A nanobody against E2 family protein E from Chloroflexota bacterium

Target sequence: MTMERRLREVELLRQRYSRVEHGSDLDWLMFKDFPLPSGWDRGSTDILVLIPPGYPETPPDNFYVPNGLRLQSNTVPGNFAEGQEVLGASWAQFSYHAETWTPTHDLWNGDTLVTFMTAVERRLREAN

Starting nanobody (residues numbered sequentially along each chain, not by an antibody scheme): QVQLVESGGGLVQAGGSLTLSCVASGRTSSIKKVGWFRQAPGKEREFVAAISWTGRVKNYADSVKGRFTISRDDAKNTVYLQMNSLKPEETAVYYCAAARYNDARFPPENIDYWGQGTQVTVSS

Predicted structure:
Amino acid sequence: MTMERRLREVELLRQRYSRVEHGSDLDWLMFKDFPLPSGWDRGSTDILVLIPPGYPETPPDNFYVPNGLRLQSNTVPGNFAEGQEVLGASWAQFSYHAETWTPTHDLWNGDTLVTFMTAVERRLREAN
Amino acid sequence: QVQLVESGGGLVQAGGSLTLSCVASGRTSSIKKVGWFRQAPGKEREFVAAISWTGRVKNYADSVKGRFTISRDDAKNTVYLQMNSLKPEETAVYYCAAARYNDARFPPENIDYWGQGTQVTVSS
């Protein structure tokens, strides 16, 4: 169930995002060259998302970017901490937690990795 | 509703090694992050290392990076701190800490559960 669903969700993500990579066990996603809105110090970033063992019942938690990302003002973003060791490398964590999470059997009526990434986009649009 | 019990502290010569253990019991399903703080006499409790409950995200204080390693054993609900190349200034009581939120900074004011501590003494 979970592996088949995760593969289908990657297909949906690839319809929305140009470069989506994942681990062989589908326990993480990498969005390469993800476009950033205005207000950041750069035009794009990689984004790493960890898929929890209990997905979809357990949502992803937090997302990760390369260290060094700053606001255009050269200040540190909110809910952000560098130096997190993930997948054998150092990343910066945006602390983000879904307040509501209601997955369904189908991929159209409930929460999915697509809805999670929509929330990531919204967090980044705030540029703070 | 969660108990944390540390063990493995003791006396070690400078340059030596120790492994600390922290066993979590009770309603551990609520835990999102576990780590270690230390407190030397007359000083504030300071962050040492943390690991997410899944074991996939780790972070360390700059002063210990490269010498200390945090790890987790899923089967035993146990978090380990391997401390190598110990220095006398690392003499402190070491506390296991757990939080219900996975905040990357792991600030002490957001810790939900504390252990009783284990003494580590590094002699010159």
């Amino acid at each position: 169930m979970t592996m088949e669903r995760r593969l289908r969700e990657v297909e949906l993500l690839r319809q929305r995002y140009s470069r989506v990579e994942h681990g062989s066990d589908l326990d993480w996603l990498m969005f390469k060259d993800f476009p950033l809105p205005s207000g950041w110090d750069r035009g794009s970033t990689d984004i790493l998302v960890l898929i929890p063992p209990g997905y979809p019942e357990t949502p992803p938690d937090n997302f990760y970017v390369p260290n060094g990302l700053r606001l255009q003002s050269n200040t540190v973003p909110g809910n952000f901490a560098e130096g997190q060791e993930v997948l054998g490398a150092s990343w910066a964590q945006f602390s983000y937690h879904a307040e509501t999470w209601t997955p369904t059997h189908d991929l159209w009526n409930g929460d999915t990795l697509v809805t999670f990434m929509t929330a990531v986009e919204r967090r980044l649009r705030e540029a703070n | 509703q969660v108990q944390l019990v540390e063990s493995g502290g003791g006396l070690v010569q400078a340059g030596g090694s120790l492994t600390l253990s922290c066993v979590a019991s009770g309603r551990t399903s609520s835990i999102k992050k576990v780590g270690w703080f230390r407190q030397a006499p007359g000083k504030e409790r300071e962050f040492v290392a943390a690991i997410s409950w899944t074991g996939r995200v780790k972070n360390y204080a700059d002063s210990v990076k490269g010498r200390f390693t945090i790890s987790r054993d899923d089967a035993k609900n146990t978090v380990y701190l391997q401390m190598n190349s110990l220095k006398p200034e690392e003499t402190a009581v070491y506390y296991c800490a757990a939080a219900r939120y996975n905040d990357a900074r792991f600030p002490p004011e957001n810790i939900d559960y504390w252990g009783q501590g284990t003494q580590v003494t590094v002699s010159s």

Nothing was measured in the lab, so every structure and outcome here is a computational prediction.

Round 1. The mutation was R56->V, in the binder's CDR2. In the starting design, which served as the reference, R56 hydrogen-bonded to the backbone of target D27 and I51 and lay against L50. The mutation was predicted to weaken binding sharply, and the variant could not be placed reliably on the target. Valine has neither the reach nor the side-chain donors of arginine, so the loss of those hydrogen bonds was a likely cause.

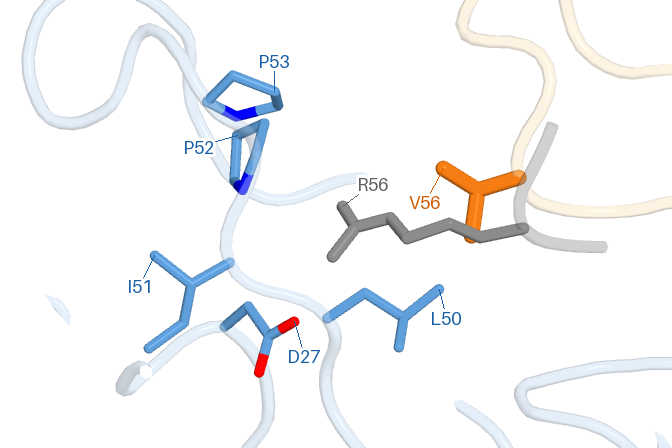
R56->V near target D27, L50 and I51, with the old side chain in gray, the new one in orange and target residues in blue. Here and below, any dashes link polar atoms that lie close in one sampled model; some don't hold up in repeat predictions, and the text doesn't count them.

Round 2. R56->A shortened the same side chain, which had spanned target D27, L50 and I51, to a methyl group. With alanine, the binder was predicted to grip the target worse than the reference did. A56 only grazed target L50, E85, V86 and L87, and the hydrogen bonds were gone. Both substitutions pointed to a need for arginine's long polar side chain, though the contacts did not explain why alanine cost less than valine.

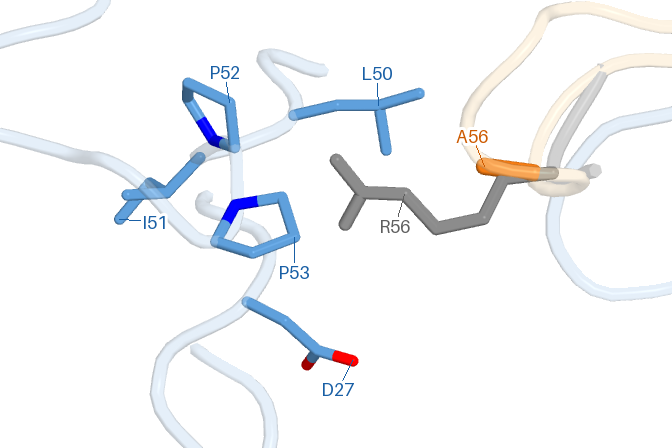
R56->A beside target D27, L50 and I51.

Round 3. V57->K changed the next CDR2 residue, which rested against Y64 and V86 on the target's strands. The variant was dropped, as it was predicted to bind far worse. No dependable model of the complex emerged. A long, charged lysine was probably a poor match for an aromatic and aliphatic patch that had accommodated a compact valine.

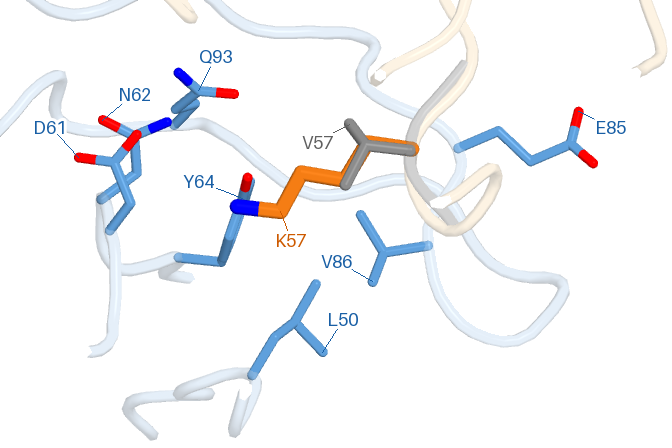
V57->K laid onto the earlier design's pose, near target Y64 and V86.

Round 4. V57->N + A104->L altered two loops together. Binder V57 had contacted target Y64 and V86, while A104 in CDR3 sat against Q84 and Q93. After these mutations, the binder was expected to hold on much more loosely than the reference, and its position on the target was uncertain. Asparagine may have been too polar for its patch, or leucine too large for its space, but the pair left those effects inseparable.

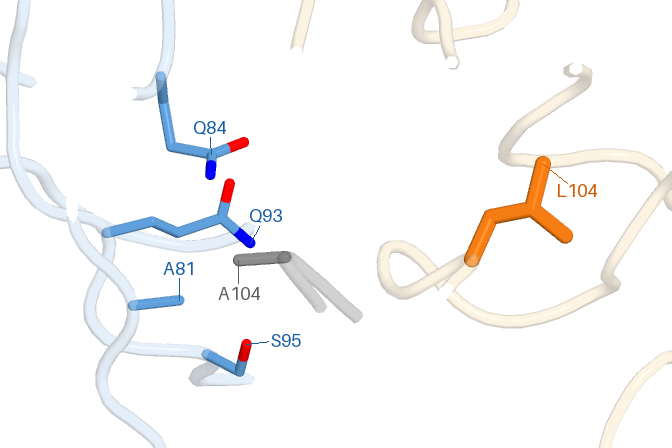
A104->L laid onto the earlier design's pose, near target Q84 and Q93.

Round 5. K58->R exchanged one positive side chain for another in CDR2. K58 lay along target E85, and their backbones shared a hydrogen bond. Predicted binding was essentially unaffected. R58 kept both interactions, presumably because a main-chain bond depends little on which long side chain is attached. With nothing gained, the reference kept its lysine.

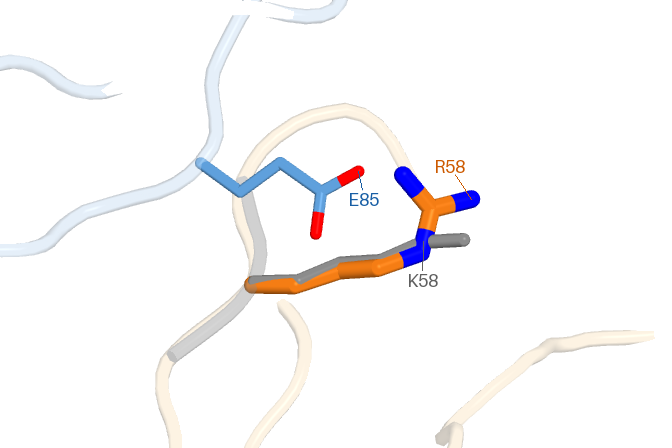
K58->R beside target E85.

Round 6. V57->G + N59->F changed two CDR2 residues, the first in contact with target Y64 and V86 and the second with Q84. The computation indicated much weaker binding and gave no trustworthy pose. Glycine removed the hydrophobic side chain and may have loosened the backbone, while phenylalanine put a large ring where a small amide had been. Either could have been responsible.

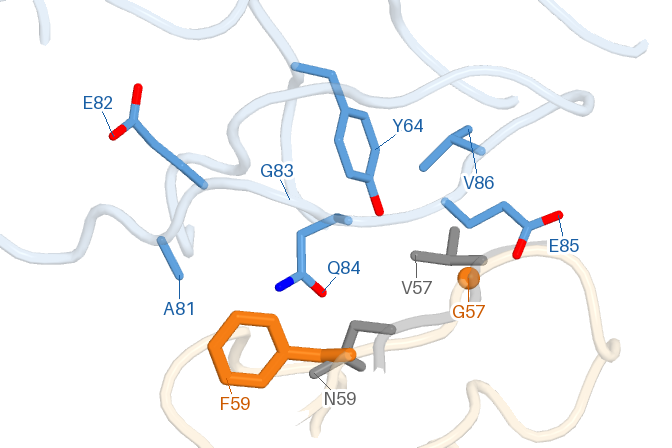
V57->G + N59->F near target Y64, Q84 and V86.

Round 7. N102->F replaced a CDR3 residue whose backbone hydrogen-bonded to target N62 and Q93. With phenylalanine, the modelled grip was far worse, and the binder had no well-defined placement. Main-chain bonds can in principle survive a substitution, so the likelier trouble was bulk: the ring may have kept the loop from approaching closely enough to make them.

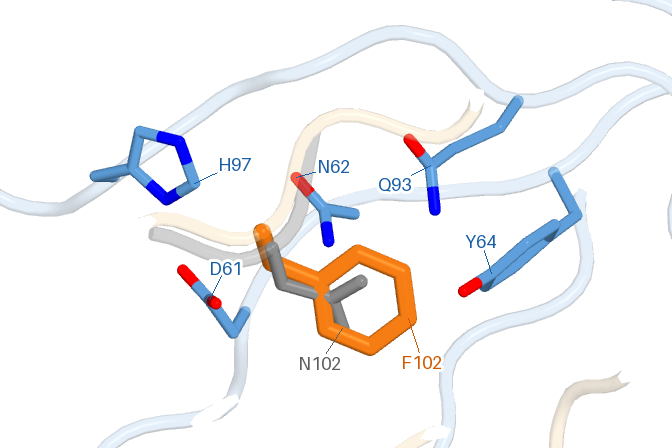
N102->F near target N62 and Q93.

Round 8. R105->V was made further along CDR3, where the arginine leaned on target A81. This variant was a keeper, predicted to bind better, and it became the reference. V105 itself only brushed A81, but its neighbours gained contacts. Binder D103 now lay against target S95 and hydrogen-bonded to H97, and binder A104 traded its contact with Q84 for one with A81. Removing the long arginine seemed to let the loop settle differently against the target.

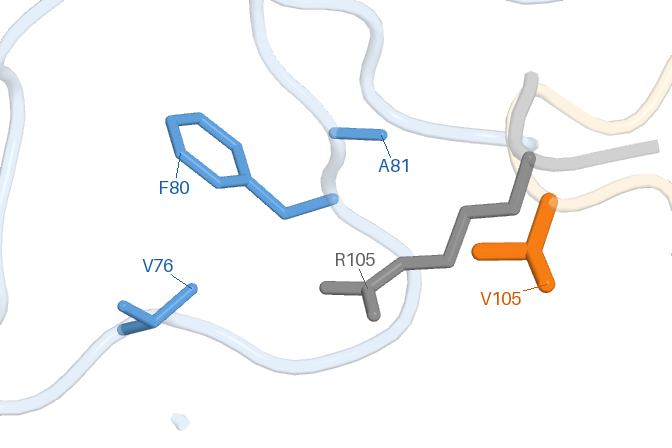
R105->V near target V76, F80 and A81.

Round 9. D103->S changed the binder aspartate that now engaged target S95 and H97. After this mutation, the predicted hold was much looser than that of the reference. S103 made only faint contact with target Q93 and S95, and the bond to H97 disappeared. Serine can hydrogen-bond, but it is shorter and uncharged, and probably could not replace the carboxylate's pairing with the histidine.

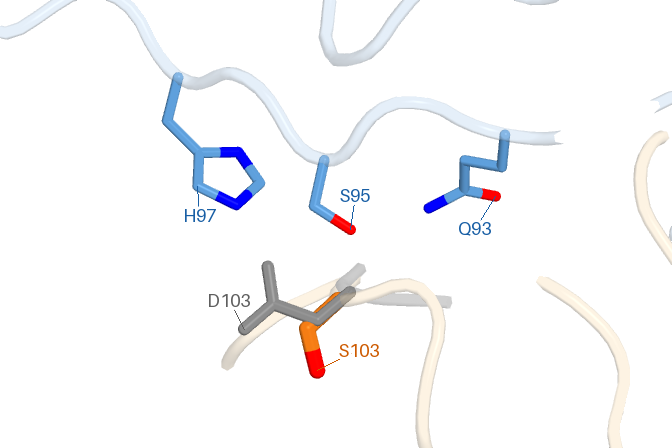
D103->S near target Q93, S95 and H97.

Round 10. D103->Y put an aromatic ring in place of the same partner of target S95 and H97. Predicted binding suffered badly. Y103 skimmed target Q93, S95 and H97 without forming a hydrogen bond. Since neither a smaller nor a larger hydroxyl-bearing residue stood in for aspartate, its particular length and charge appeared to matter.

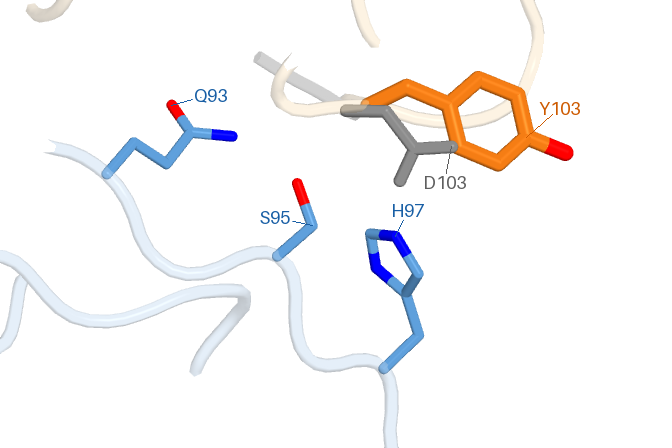
D103->Y near target Q93, S95 and H97.

Round 11. V57->I + N102->Y enlarged both the CDR2 contact with target Y64 and V86 and the CDR3 residue bonded through its backbone to N62 and Q93. The pair was predicted to weaken binding greatly, and no credible complex was obtained. Tyrosine could have crowded the site as phenylalanine seemed to in round 7. The conservative isoleucine was not tested alone, so its effect remained unknown.

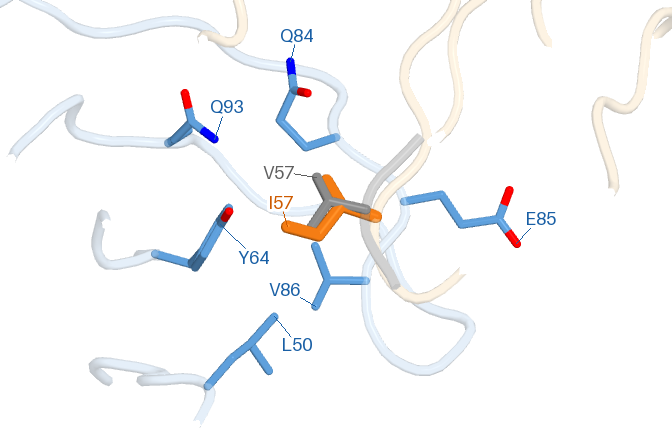
V57->I near target L50, Y64 and V86.

Round 12. Y101->K replaced a CDR3 tyrosine that had no consistent contact with the target. With lysine, the binder was predicted to grip better, and this design became the reference, retaining V105. K101 made just a glancing contact with target H97, too little to explain the gain. A flexible side chain may simply have suited the edge of the interface better than a rigid ring.

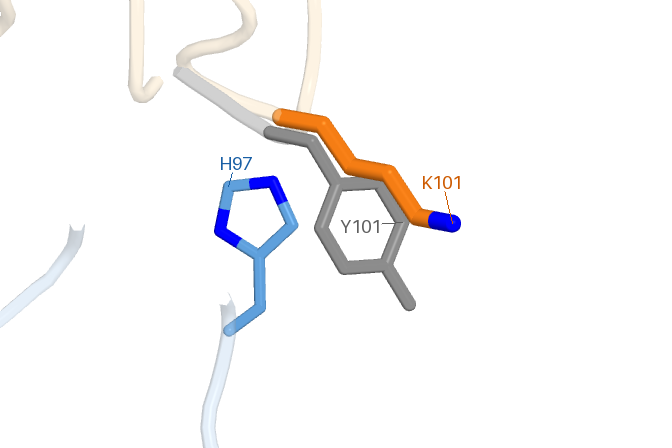
Y101->K beside target H97.

Round 13. T54->D + N102->A combined a change in CDR2, where T54 lightly touched target P53, with one at the CDR3 position whose backbone bonded to N62 and Q93. The variant was computed to bind better, and both mutations joined K101 and V105 in the reference. D54 still only grazed P53, A102 preserved the backbone bonds, and binder K101 now rested firmly against target H97. The asparagine side chain was evidently dispensable, and a small residue may have eased the loop's approach, although neither mutation could be credited alone.

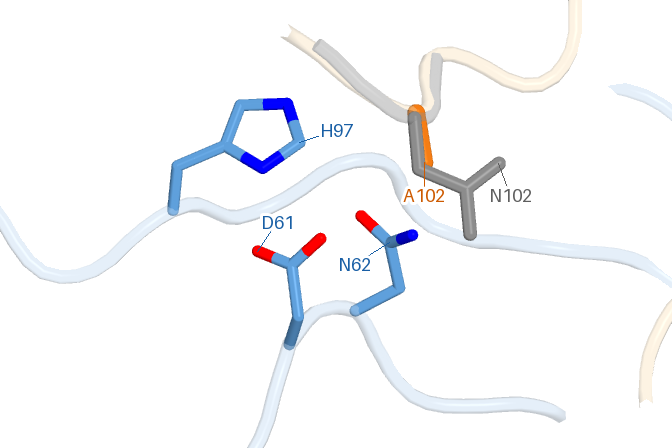
N102->A near target D61, N62 and H97.

Round 14. A104->I enlarged a CDR3 residue that, in the current reference, sat against target A81 and Q93 and hydrogen-bonded through its backbone to S95. Afterwards the binder was predicted to hold on far more loosely. I104 kept the backbone bond and contacted target N79, F80, A81 and S95, but it left Q93, and binder K101 lost its packing against H97. The branched side chain probably displaced the loop, so touching more residues did not mean a better fit.

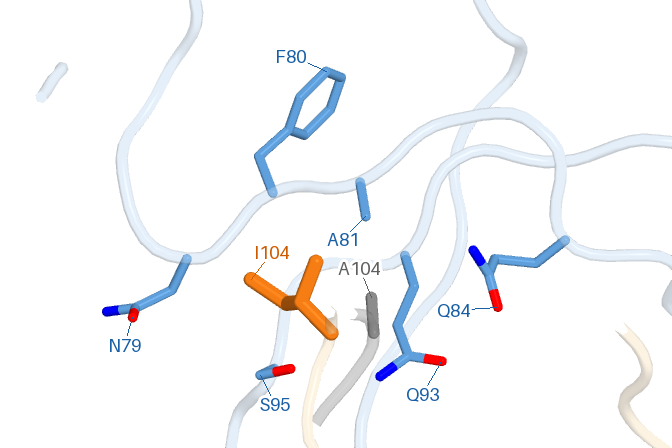
A104->I among target N79, F80, A81, Q93 and S95.

Round 15. R56->Y + D103->Q replaced the CDR2 arginine that bonded to the backbone of target D27 and I51, together with the CDR3 aspartate that engaged S95 and H97. Predicted binding fell steeply, and the complex could not be modelled with confidence. Tyrosine lacks arginine's multiple donors and glutamine lacks aspartate's charge. Both positions had been sensitive to single mutations, so either loss might have sufficed.

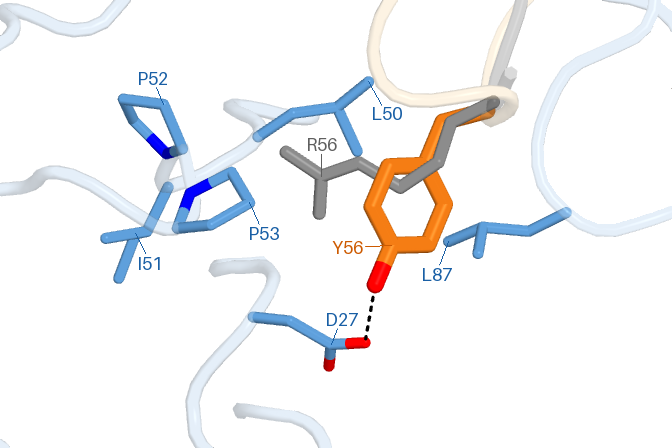
R56->Y near target D27, L50 and I51.

The best design overall was that of round 13, carrying T54->D + Y101->K + N102->A + R105->V. It was predicted to bind far better than the starting nanobody, and its interface was modelled with confidence.

Final sequence: QVQLVESGGGLVQAGGSLTLSCVASGRTSSIKKVGWFRQAPGKEREFVAAISWDGRVKNYADSVKGRFTISRDDAKNTVYLQMNSLKPEETAVYYCAAARKADAVFPPENIDYWGQGTQVTVSS

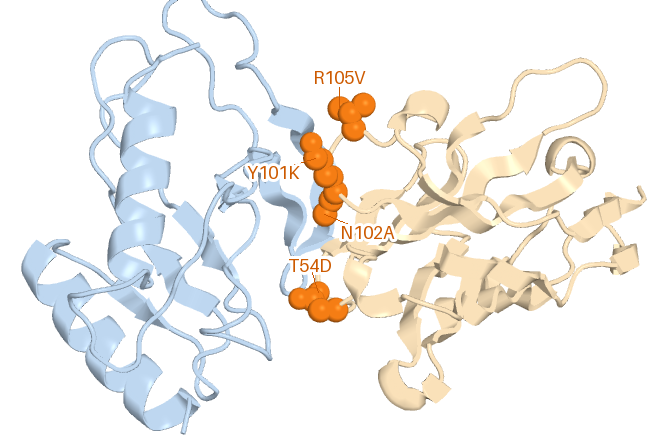
The final complex, with the target in pale blue, the binder in pale orange and the side chains that differ from the start as orange spheres.

Against this target, the predictions favored keeping the original CDR2 contacts. Binder position 56 wanted arginine, to reach the backbone of target D27 and I51, and 57 did best with a compact hydrophobic valine against Y64 and V86. Position 58 bonded to target E85 through its main chain and accepted lysine or arginine. N59 stayed against target Q84, although it was never varied alone.

In CDR3, the predictions favored mostly small side chains around a key aspartate, D103, which met target S95 and H97. Alanine at binder positions 102 and 104 was compatible with backbone bonds to target N62, Q93 and S95, while lysine at 101 and valine at 105 each improved predicted binding. The changes to avoid were shortening R56, putting lysine at 57, replacing D103, and adding bulk at 102 or 104, where the loop appeared to need a close approach to the target.